Scientist: The starting design is a 63-residue minibinder: MSAEEERLAMLRRFNNRMRAGTIEQIEWFRRGERYDQDQEDYEMSLSLLRQLNRTIASVARQM

Its target is a cytokinin riboside 5'-monophosphate phosphoribohydrolase from Bacteroidota: MSKKILIYCGSSKGNNPVYEEEVKRLAQELKKHDCSIIFGAGSVGLMGVMADEYLRLGGEVIGVIPSFMEPWEVKHLGIQTCHVTESMHERKQLMAEMADGVIAMPGGFGTFDELFEMLTWKQLDLHQMPIAIFNTAGYYDLLLQQLQHMIQEGFLKERNLTALHVESDAAKLADWMMDYVPEKMEKKWIYRA

How do they sit together?

Colleague: Every structure and binding effect here is computed, not measured. The binder's first helix lays Met10, Leu11, Phe14 and Met18 across a target surface including Leu94, Trp121 and Trp189, while its arginines pair with target Glu90 and Glu97. The loop reaches target Asp125 and Lys157, and the second helix runs past target Leu124 and His89.

Scientist: Should S45L, in the second helix, be considered a downgrade?

Colleague: No, it is a predicted upgrade and becomes the baseline. Binder Ser45 only grazes target Leu124, whereas leucine packs against it, probably burying more nonpolar surface. The binder's loop contacts also rearrange, with Arg34 gaining a hydrogen bond to that target residue's backbone.

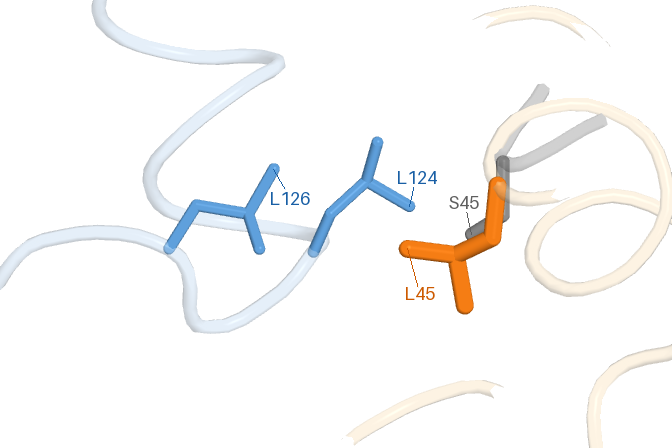
S45L beside target Leu124 and Leu126, with the old side chain gray, the new one orange and target residues blue. Dashes in these pictures mark polar contacts in a single prediction; the discussion ignores those that don't recur across predictions.

Scientist: Is F14Q, in the first helix, tolerated?

Colleague: No, predicted affinity is lost. Binder Phe14 rests against target Gln93, Ala96, Glu97 and Trp121. Glutamine gives up Ala96 and Trp121, suggesting that a polar amide poorly replaces the ring on this nonpolar patch.

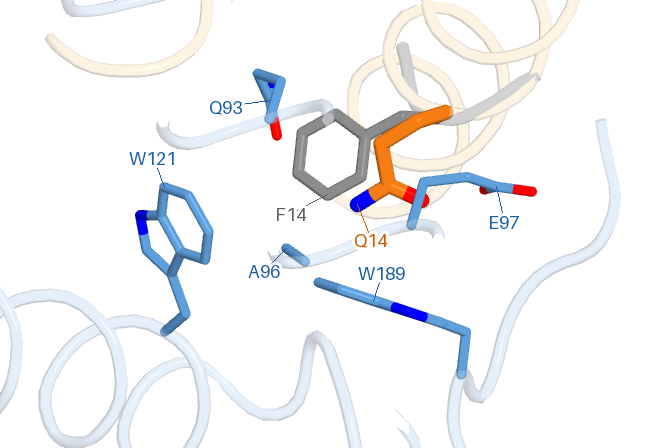
F14Q among target Gln93, Ala96, Glu97 and Trp121.

Scientist: What is the net effect of N15L in the first helix with R34N in the loop?

Colleague: A large loss in predicted binding. Leucine cannot make binder Asn15's hydrogen bond to target Gln93. Replacing binder Arg34 removes a salt bridge to target Asp125 and hydrogen bonds to the neighboring backbone. This design alone cannot apportion the damage.

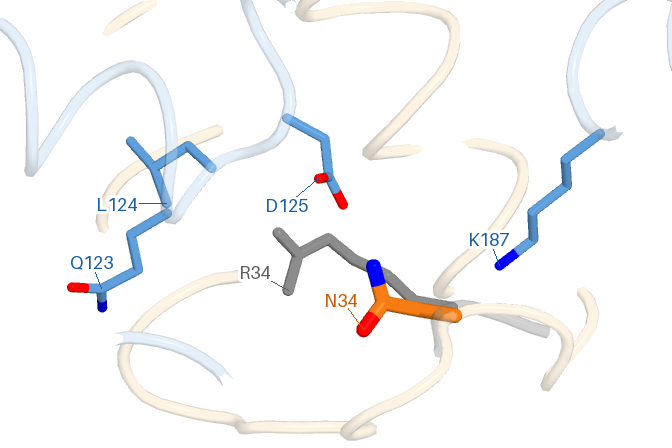
R34N near target Gln123, Leu124 and Asp125.

Scientist: Is W28L with D41N a downgrade from the baseline?

Colleague: Yes, a predicted downgrade. In the binder's second helix, Asn41 still touches target Leu124 but lacks aspartate's hydrogen bond to target Gln123. Position 28, in the first helix, has no stable target contact either way. The lost bond is a plausible cause, though neither mutation is isolated.

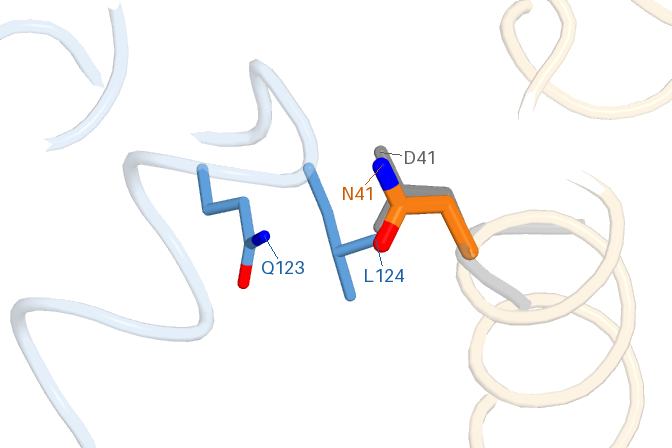
D41N beside target Gln123 and Leu124.

Scientist: Is R34N tolerated by itself?

Colleague: No, modelled affinity falls. The shorter, neutral asparagine again loses target Asp125 and the backbone of Gln123 and Leu124. The drop is smaller than with N15L included, which suggests binder Asn15 matters too.

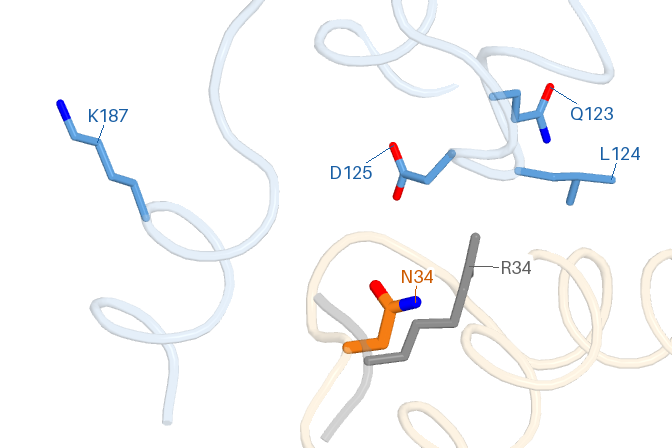
R34N with target Gln123, Leu124, Asp125 and Lys187.

Scientist: What does F14L do overall?

Colleague: It brings a large predicted loss. Leucine contacts target Leu94 and Glu97, abandoning Gln93, Ala96 and Trp121. The binder shifts, and its Arg13 loses a salt bridge to target Glu97. Hydrophobicity alone seems insufficient without the ring's size and shape.

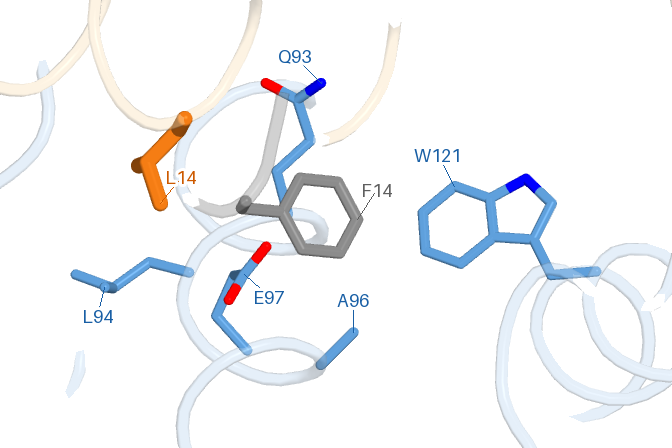
F14L among target Gln93, Leu94, Ala96, Glu97 and Trp121.

Scientist: Does L11F with R34P count as a downgrade?

Colleague: Yes, a steep one in the predictions. On the binder's first helix, Phe11 keeps target Glu90 but trades Leu94 for Gln93. Binder Pro34 loses arginine's salt bridge and hydrogen bonds, and may constrain the loop. Either mutation could contribute.

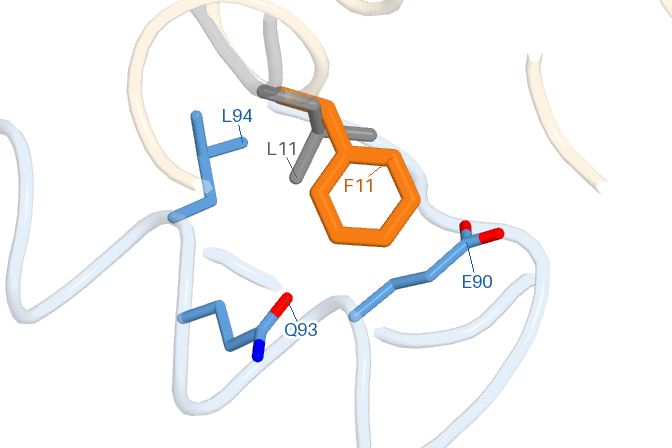
L11F beside target Glu90, Gln93 and Leu94.

Scientist: Are A20L and W28L, both in the first helix, tolerated together?

Colleague: Yes, and predicted affinity even improves, so both join the baseline. Binder Ala20 brushes target Tyr191, its leucine replacement only skims target Arg192 and Ala193, and binder position 28 still lacks a steady partner. Binder Arg7 gains a salt bridge to target Glu86, but the local contacts don't explain the improvement.

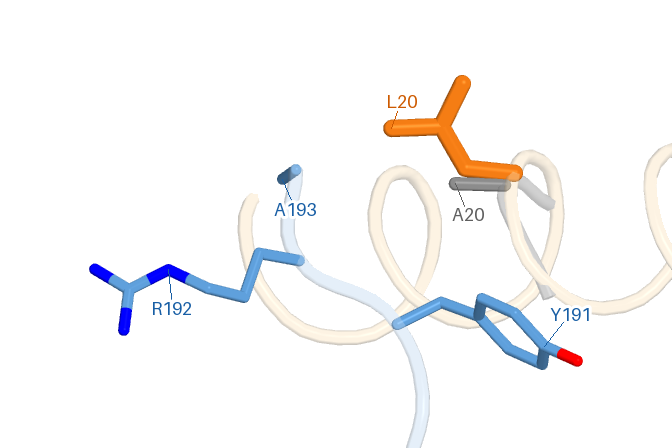
A20L near target Tyr191, Arg192 and Ala193.

Scientist: What is the net result of L20F with D38I?

Colleague: A large predicted loss, with no reliable placement of the binder. Binder Leu20 makes only glancing contact, while the loop's Asp38 pairs with target Lys157, which isoleucine cannot do. Lost charge or added bulk might be responsible, but the new contacts are unknown.

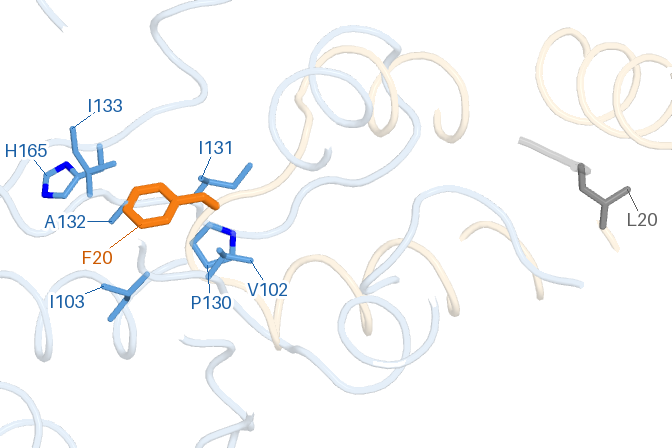
L20F laid onto the earlier design's pose, with target Val102, Ile103, Pro130 and Ile131.

Scientist: Is T55D, in the second helix, a step down?

Colleague: No, a predicted step up, and it is carried forward. Binder Thr55 scarcely reaches target His89 and Gln93. Aspartate hydrogen-bonds to both and packs against the histidine, so its carboxylate appears well suited to these donors. Binder Gln62 also gains a hydrogen bond to target Glu90.

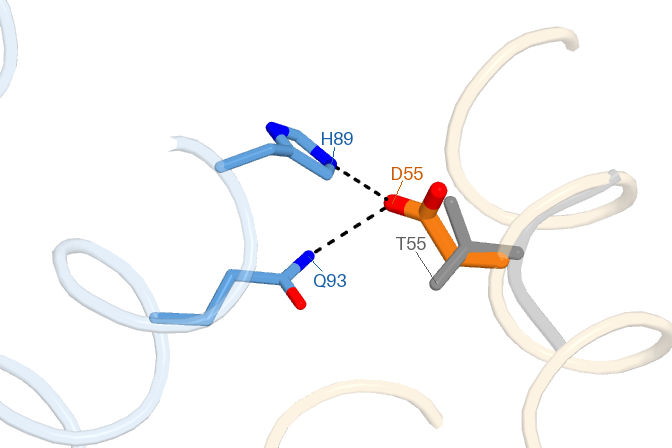
T55D beside target His89 and Gln93.

Scientist: Does this baseline tolerate R34W?

Colleague: No, computed affinity drops. Tryptophan merely brushes target Trp189, giving up arginine's bonds to target Asp125 and the Leu124 backbone. Bulk apparently cannot replace charge here.

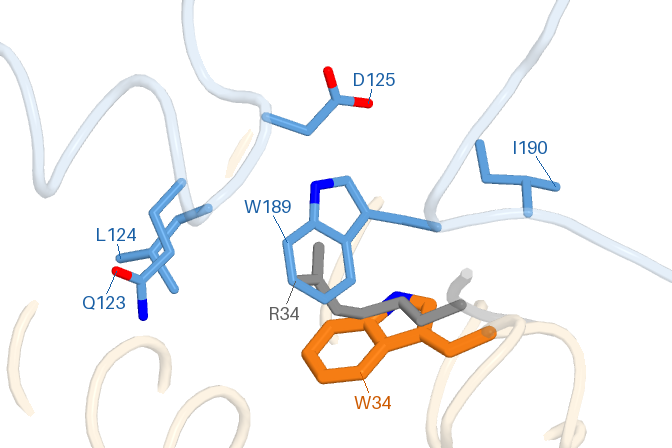
R34W near target Leu124, Asp125 and Trp189.

Scientist: What is the net effect of M18I, in the first helix?

Colleague: A net loss in predicted binding. Binder Met18 nestles against target Trp121 and Leu126, while isoleucine just grazes the latter. The shorter, branched side chain probably lacks methionine's flexible reach.

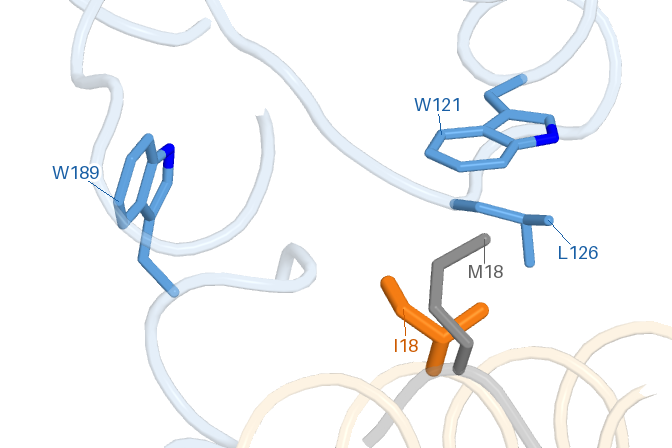
M18I among target Trp121, Leu126 and Trp189.

Scientist: Should D55I be considered a downgrade?

Colleague: Yes, it is predicted to be one. Isoleucine loses aspartate's hydrogen bonds to target His89 and Gln93 and, like threonine, hardly touches them. That supports a need for well-placed acceptors.

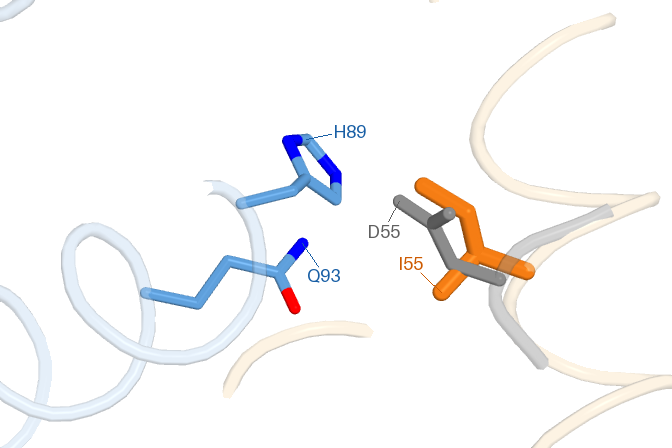
D55I beside target His89 and Gln93.

Scientist: Is Q62Y, at the end of the second helix, tolerated?

Colleague: No, affinity is expected to fall. Binder Gln62 hydrogen-bonds to target Glu90, whereas tyrosine finds no lasting contact. Its rigid ring may hold the hydroxyl out of position.

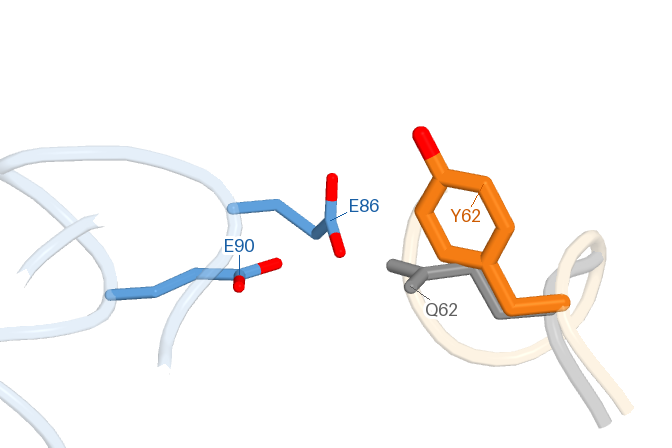
Q62Y near target Glu86 and Glu90.

Scientist: On balance, what does R34K do?

Colleague: It has essentially no net effect on predicted binding, and the baseline keeps arginine. Lysine loses the hydrogen bond to target Leu124's backbone but retains the Asp125 salt bridge. Given the asparagine and tryptophan results, positive charge looks like the main requirement.

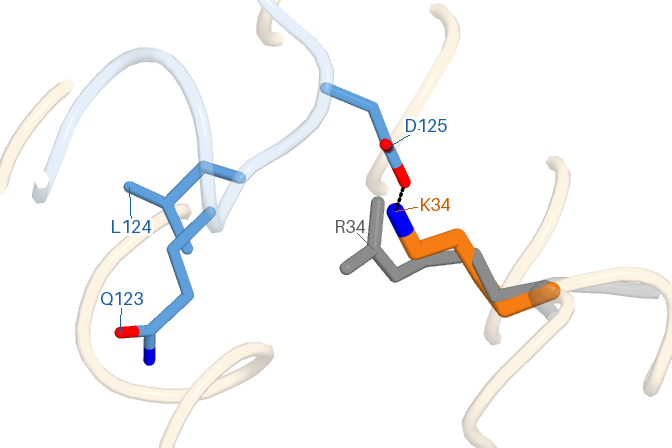
R34K beside target Gln123, Leu124 and Asp125.

Scientist: Is Q25F, in the first helix, a downgrade?

Colleague: Yes, a severe predicted downgrade. Binder Gln25 lightly touches target Leu124, Asp125 and Leu126, and with phenylalanine the binder cannot be placed confidently. The ring might crowd this stretch, but those faint contacts don't establish a cause.

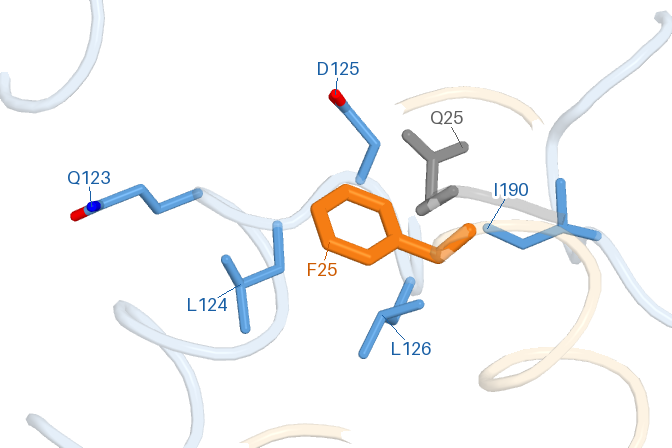
Q25F laid onto the earlier design's pose, with target Leu124, Asp125 and Leu126.

Scientist: What is the overall effect of Y35P, in the loop?

Colleague: A loss in modelled binding. Binder Tyr35 leans against target Arg159, and proline keeps no steady contact. Binder Arg34 also loses its hydrogen bond to the target backbone and sits near the like-charged Arg159, suggesting that proline reshapes the loop.

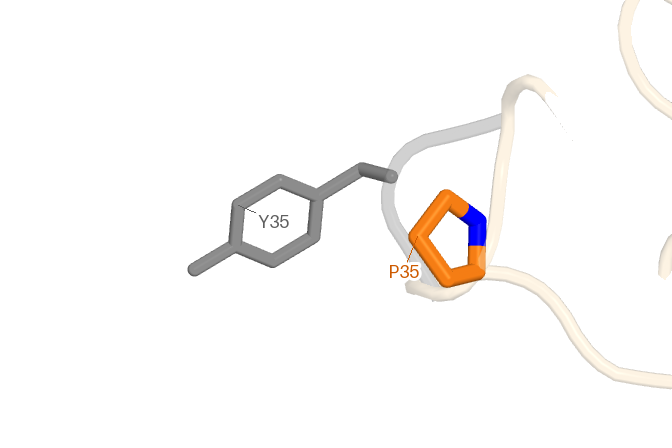
Y35P, with the old binder laid onto the new pose.

Scientist: Which design comes out best?

Colleague: The one carrying S45L, A20L, W28L and T55D. It has a confidently modelled interface and is predicted to bind far better than the start: MSAEEERLAMLRRFNNRMRLGTIEQIELFRRGERYDQDQEDYEMLLSLLRQLNRDIASVARQM

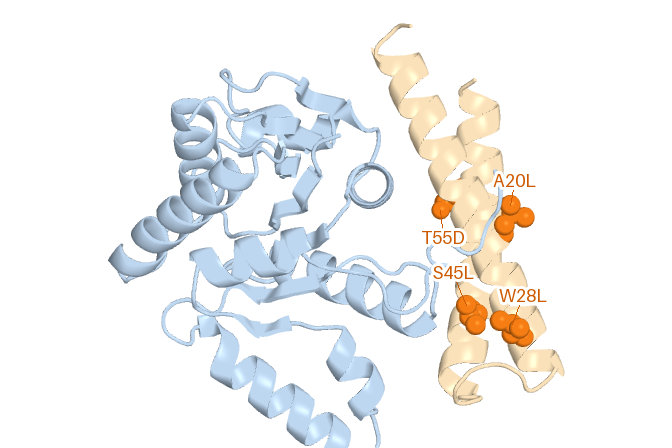
The final complex, with the target pale blue, the binder pale orange and side chains that differ from the start as orange spheres.

Scientist: So what does this target want from a binder?

Colleague: On the binder's first helix, the predictions favor aromatic Phe14 and flexible Met18 against target Trp121, probably helped by polar Asn15. In the loop, they favor a positive charge at 34 facing target Asp125, and Tyr35 against target Arg159. On the second helix, they favor nonpolar Leu45 against target Leu124, the Asp55 carboxylate at target His89 and Gln93, and the Gln62 amide at target Glu90.

The binder's Leu20 and Leu28 are supported only as a pair, and the case for keeping its Asp38 and Asp41 also rests on combined mutations. The predictions argue against smaller side chains at binder position 14, isoleucine at 18 or 55, neutral residues at 34, proline at 35, and aromatic rings at 25 or 62.